Engineer: A phenylalanine sits between a tyrosine and two prolines in a loop of our target, a response regulatory domain-containing protein from Bacteroidota.

The target sequence is: MNVSNQYPTNVLIAEDDDEDYLIFSLAIEELSFKVILSRAENGDILFKLLDEKNPDIVFLDLLMPCKDGRQCLREIRSNRKYDSIPIIVYTSLSDLQNIEFCYREGSNLYAIKPHTLLELKTILEKIFSIDWKKVLYFPPRSMFVLNPQ

Our first template, a 92-residue minibinder, is: MSLSERTLQELLSDPHYAALALEGAEIVERAGGELSFEEFKRRLEASEAYRRLLESGGDISEVYGLRMYRAFLDNPELRREVIAFVRRRFAQ

Structure prediction before any mutation:
Amino acid sequence: MNVSNQYPTNVLIAEDDDEDYLIFSLAIEELSFKVILSRAENGDILFKLLDEKNPDIVFLDLLMPCKDGRQCLREIRSNRKYDSIPIIVYTSLSDLQNIEFCYREGSNLYAIKPHTLLELKTILEKIFSIDWKKVLYFPPRSMFVLNPQ
Amino acid sequence: MSLSERTLQELLSDPHYAALALEGAEIVERAGGELSFEEFKRRLEASEAYRRLLESGGDISEVYGLRMYRAFLDNPELRREVIAFVRRRFAQ
Repeated sequence: MNVSNQYPTNVLIAEDDDEDYLIFSLAIEELSFKVILSRAENGDILFKLLDEKNPDIVFLDLLMPCKDGRQCLREIRSNRKYDSIPIIVYTSLSDLQNIEFCYREGSNLYAIKPHTLLELKTILEKIFSIDWKKVLYFPPRSMFVLNPQ
Repeated sequence: MSLSERTLQELLSDPHYAALALEGAEIVERAGGELSFEEFKRRLEASEAYRRLLESGGDISEVYGLRMYRAFLDNPELRREVIAFVRRRFAQ
């Protein structure tokens, strides 16, 4: 497990599905890192919490009913005040069109929702091991899509 | 290897994108950290690294170009670390 000197980490997840949120929160609790987890159930709440919480990292589901997650990504990346926040797309959508859109619009990684809690913990461990201050601005295409292995 | 170096190795493993990151960092370094994005973009697009990236079938979006420029402009330690890492990695 990665060693971190920055605790606690403020994590914001945009997720409208209660079951997916619960699974995410369980995976977060099982990490060795101290995390403060906030949830936005739609895009309007997401932008409110971006300003109120100043999160260290955002997980963004593209499938949200009130505001399209793709539109949210564009809006975040059009505003310079959010430039320093890594955006991890975390979604069940696996088609190349959505992956390419998110890469071009400035998401930092694209994580396809895994099927098991163990796989989710593996993905989270990889994400939290990254020194975002050093690599935030230029992820390579070959590493953009995260797999559990 | 340190955690920071492992992360850089993974993210800069593609030689065309690594060469582009090196060129971007060197452009900002040579300008003393004082250049506009338009000037940065012009110099980057004129570079061998950019030409080779396009020939390989790759690209870089303007969003990433702007964010790379801002990162290197604001962070001299980061751009120097990228220069050293890429040169060491691909000098062999």

Analyst: That residue is target F138. Every structure and binding effect here is computed rather than measured. Each step is compared with the template, the best design so far.

Engineer: Binder R67, in helix 5, hydrogen-bonds to the target's D83 backbone but lies against its positively charged R77. Is R67→Y deleterious to binding?

Analyst: Yes, it is predicted to be deleterious, and the binder can no longer be placed reliably. The arginine's hydrogen bond may outweigh the nearby repulsion.

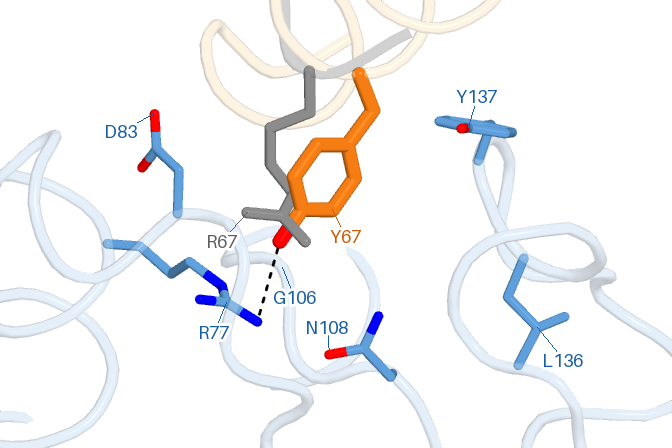
R67→Y, with the old side chain gray, the new one orange, and target residues including R77 and D83 blue. Dashes in these pictures mark polar contacts in a single prediction; only those that persist from model to model count as bonds in the text.

Engineer: Y64, also in helix 5, touches target Y103, G106, F138 and P139 and bonds to the S107 backbone. Is the Y64→Q variant worse at binding than the template?

Analyst: No, it is predicted to be far better and becomes the template. Glutamine bonds to the target's Y103 backbone and touches Y103, R104 and F138. The binder shifts, and its E10 gains a salt bridge with target K126. A slimmer side chain probably allows better seating.

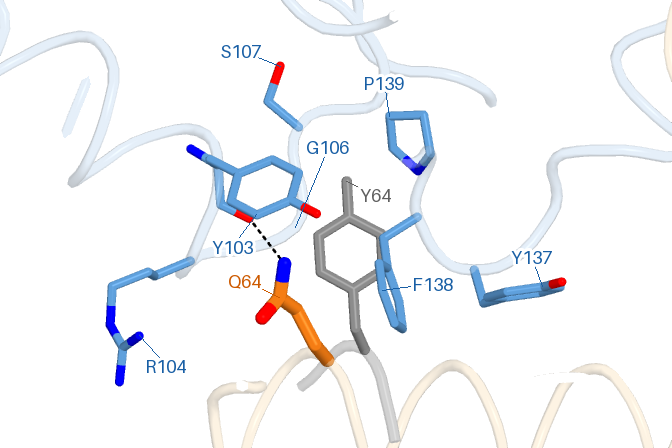
Y64→Q among target Y103, R104, S107 and F138.

Engineer: R70, along the same helix, forms a salt bridge with target D83 while crowding R80. Give me a call on R70→E: keep, cut, or indifferent?

Analyst: Cut; predicted binding worsens greatly. Glutamate pairs with target R80 but faces the negative D83, and in the shifted pose binder Y17 loses target Y137 and F138. The two possible salt bridges appear not to be interchangeable.

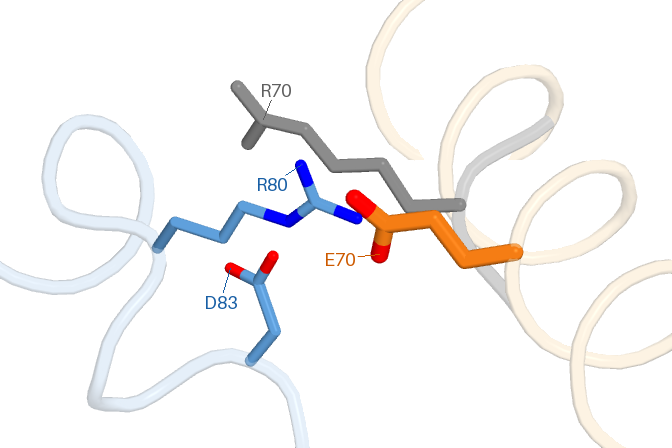
R70→E beside target R80 and D83.

Engineer: L3, in helix 1, rests on target S129 and D131. Does the L3→R variant retain less affinity than the template?

Analyst: No, it is expected to hold more, so it carries forward. Arginine hydrogen-bonds to the target backbone at Q6, F128, S129 and I130. Its reach and multiple donors likely suit this cluster of carbonyls, to which a leucine side chain cannot bond.

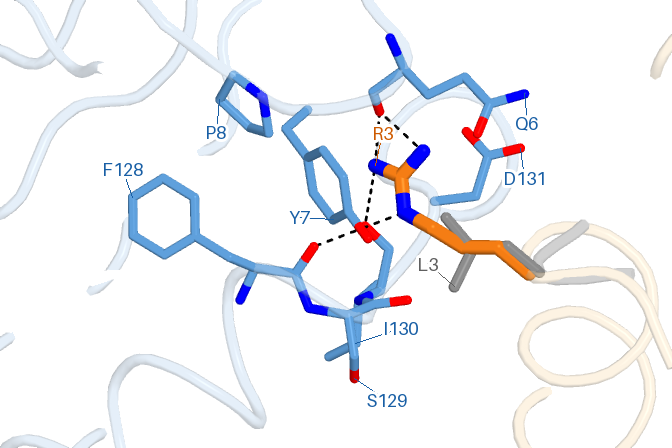
L3→R near target Q6, F128, S129 and I130.

Engineer: A21, in helix 2, only grazes target Y137. Is A21→V deleterious?

Analyst: No, it is modelled as neutral, and the template stays. Valine sits against Y137, but binder Y17 loses its hydrogen bond to that residue, so gains and losses may cancel.

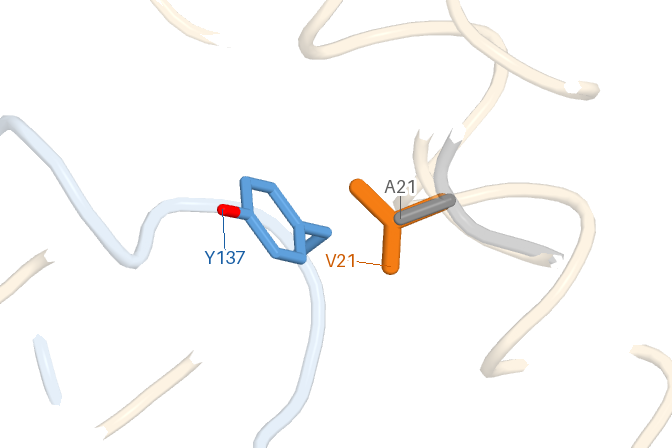
A21→V beside target Y137.

Engineer: L11, in helix 1, lies on target P139 and P140. Is the L11→M variant a worse binder?

Analyst: No, it is predicted to be equivalent, so leucine remains. Methionine meets target V135, Y137 and M143 instead, apparently trading one hydrophobic patch for another.

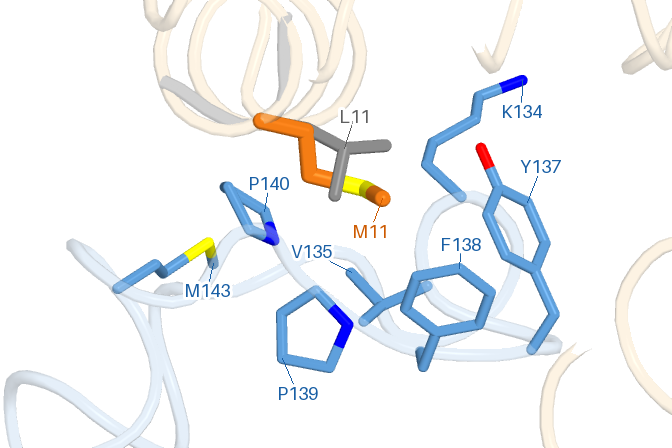
L11→M among target V135, Y137, P139, P140 and M143.

Engineer: S4, in helix 1, hydrogen-bonds to target D131. What is the call on S4→N?

Analyst: Cut; computed binding worsens. Asparagine keeps the bond and also touches target K134, so the contacts do not explain the loss.

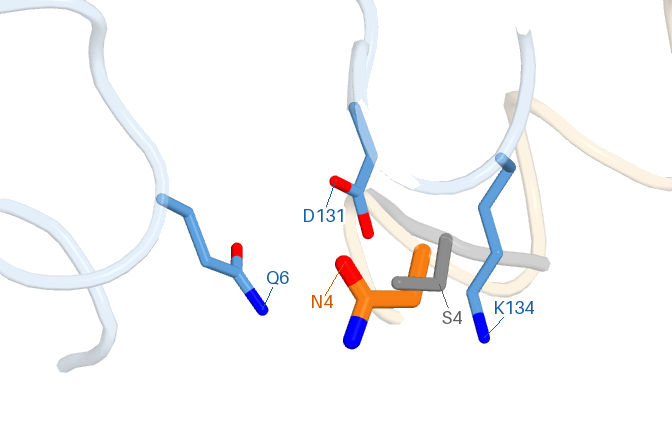
S4→N near target Q6, D131 and K134.

Engineer: Binder R3 has its backbone bonds, T7 touches target D131 and K134, and Y17, in helix 2, lies along target Y137 through P140. Does R3→Q/T7→E/Y17→M retain less affinity?

Analyst: Yes, far less is predicted, and no dependable pose emerges. Shortening residue 3, putting an acid near target D131 and removing a ring could each contribute, but their effects cannot be separated.

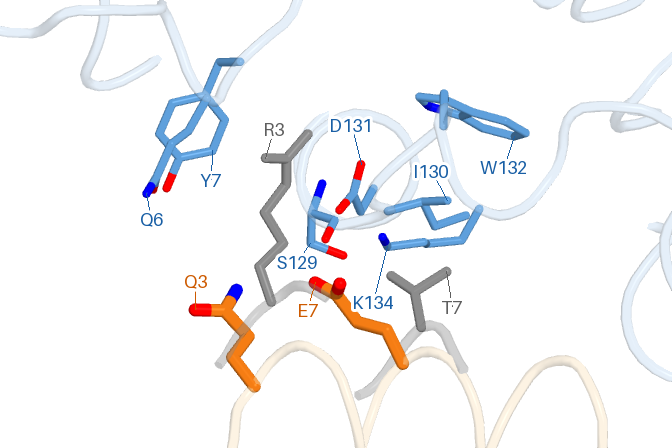
R3→Q/T7→E laid onto the template's pose, near target Q6, S129, D131 and K134.

Engineer: D74, in helix 5, makes a salt bridge with target R80. Is D74→W deleterious?

Analyst: Yes, severely so in the prediction. Tryptophan leans on R80 without offsetting its charge. The binder moves and its R3 loses three backbone bonds, suggesting that the salt bridge helps position distant parts of the interface.

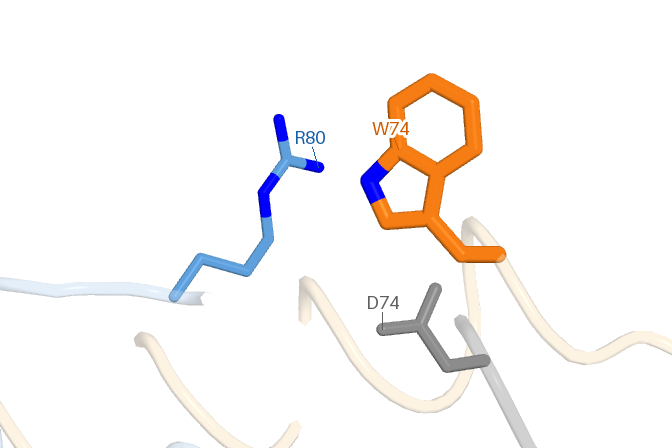
D74→W beside target R80.

Engineer: V63, in helix 5, rests against target E105. Is the V63→E variant worse than the template?

Analyst: Yes, its modelled binding is far worse, and its placement is uncertain. Repulsion between the two glutamates is a plausible cause.

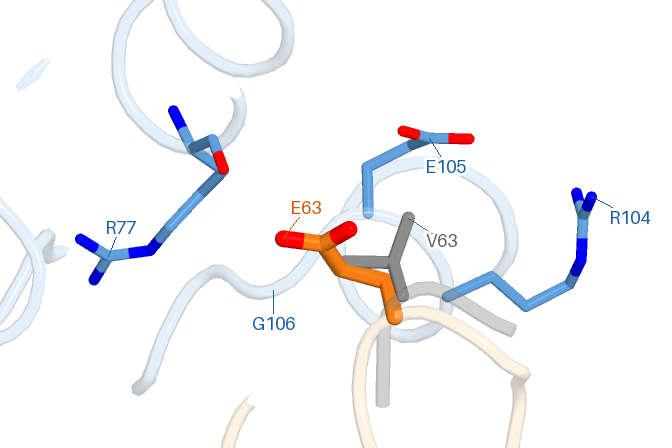
V63→E laid onto the template's pose, near target R77, R104 and E105.

Engineer: Binder Y17 hydrogen-bonds to target Y137 and the F138 backbone while its ring covers that loop. Keep, cut, or indifferent on Y17→F?

Analyst: Indifferent; predicted binding is flat, and tyrosine stays. Phenylalanine gives up both bonds yet still covers target Y137 through P140, so the ring seems to matter more than the hydroxyl.

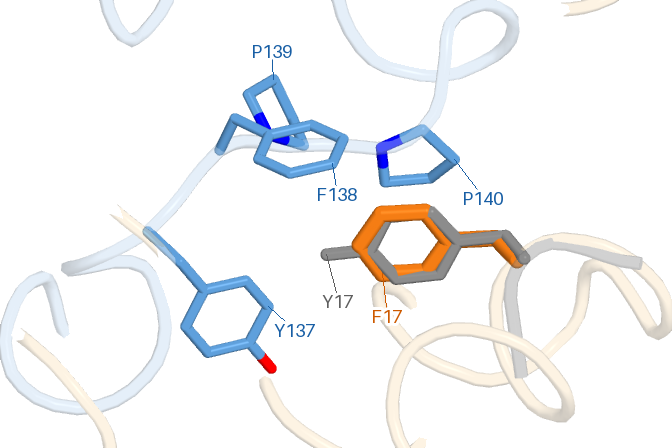
Y17→F against target Y137, F138, P139 and P140.

Engineer: Binder R3 grips the target backbone around S129, Y17 covers the F138 loop, and Q64 bonds to target Y103. Does R3→A/Y17→L/Q64→R retain less affinity?

Analyst: Yes, it is computed to retain far less. Alanine merely brushes target N2, and leucine reaches only P140, although arginine bonds to the Y103 and P139 backbones. The lost contacts probably outweigh that gain, but no single change can be blamed.

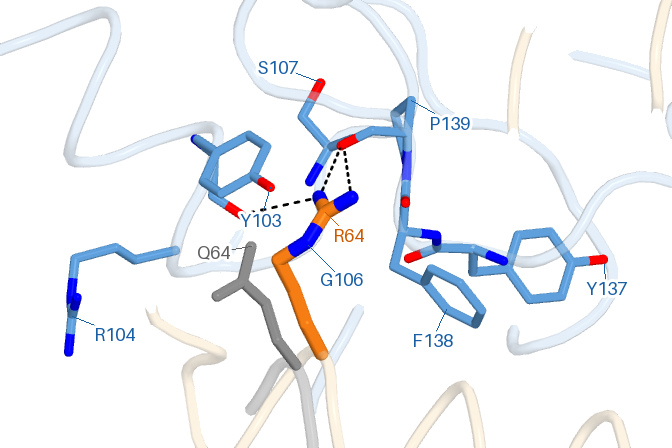
Q64→R among target Y103, F138 and P139.

Engineer: In helix 1, S4 and T7 hydrogen-bond to target D131, and E10 pairs with target K126. Is S4→R/T7→F/E10→F deleterious?

Analyst: Yes, the predicted loss is large. R4 finds no lasting partner, F7 touches target I130 and V135, and F10 meets target L109, P139 and M143. For the three together, added hydrophobic contact seems a poor replacement for the polar bonds.

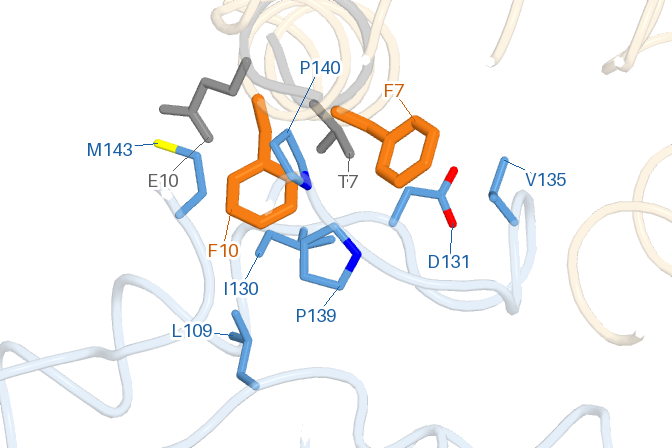
T7→F/E10→F near target L109, I130, V135 and M143.

Engineer: Binder L11 touches the two target prolines, A21 skims target Y137, and L53, in helix 4, makes no consistent contact. Is the L11→F/A21→V/L53→F variant worse at binding?

Analyst: No, it is predicted to be better, and all three changes enter the template. F11 keeps both prolines and adds target I130, W132, V135 and M143. V21 meets target Y137, while F53 still lacks a partner. Since valine alone is neutral, a ring spanning more surface than leucine or methionine is a plausible explanation, though no variant isolates it.

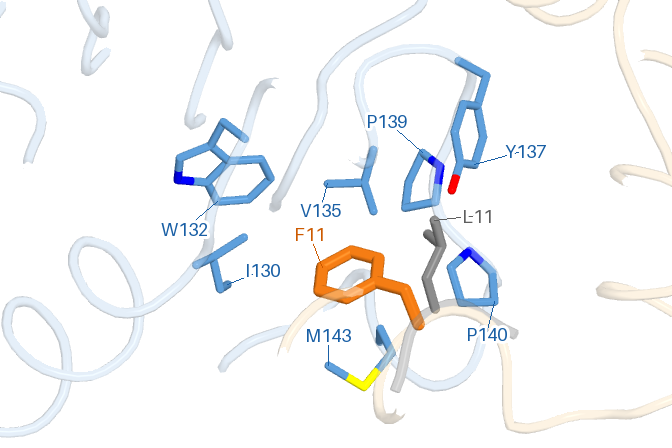
L11→F among target I130, W132, V135, P139, P140 and M143.

Engineer: M68, in helix 5, nestles against target Y137 and F138. Your call on M68→Y?

Analyst: Cut; expected binding drops sharply. Tyrosine touches target L136 and F138 and bonds to the latter's backbone, but binder S4 and T7 lose contacts with target D131. The rigid ring may fit only at the expense of helix 1.

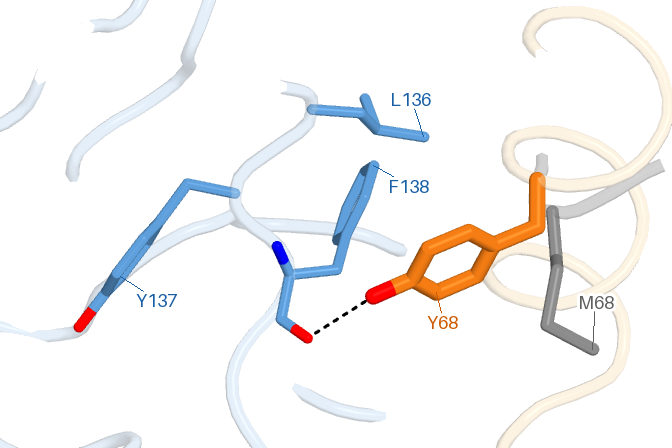
M68→Y beside target L136, Y137 and F138.

Engineer: Which design comes out best overall?

Analyst: The one carrying L3→R/L11→F/A21→V/L53→F/Y64→Q, which is predicted to bind far better than the start, with a confidently modelled interface.

Its sequence is: MSRSERTLQEFLSDPHYAALVLEGAEIVERAGGELSFEEFKRRLEASEAYRRFLESGGDISEVQGLRMYRAFLDNPELRREVIAFVRRRFAQ

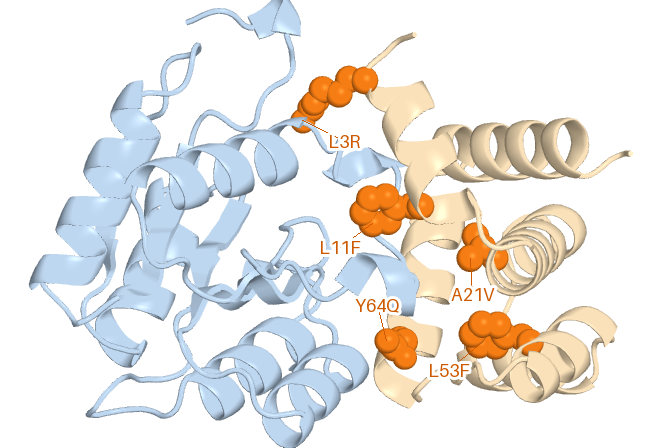
The final complex, with the target pale blue, the binder pale orange, and side chains that differ from the start as orange spheres.

Engineer: So what does this target want from a binder?

Analyst: The predictions favor hydrophobic cover over the target loop from V135 to P140, with polar anchors on either side. On the binder, that means tyrosine or phenylalanine at 17, flexible methionine at 68 and probably phenylalanine at 11. The clearest individual gains come from side chains that bond to target backbone: glutamine at 64 and arginine at 3.

They also favor keeping binder R67 and R70 against target D83, D74 against target R80, and serine at 4 against target D131. Binder T7 and E10 look useful too, though they are only changed in groups. Avoid an acid at 63 or 70, tyrosine at 64, 67 or 68, and tryptophan at 74. A new local contact appears to be worth little when it unsettles the anchors elsewhere.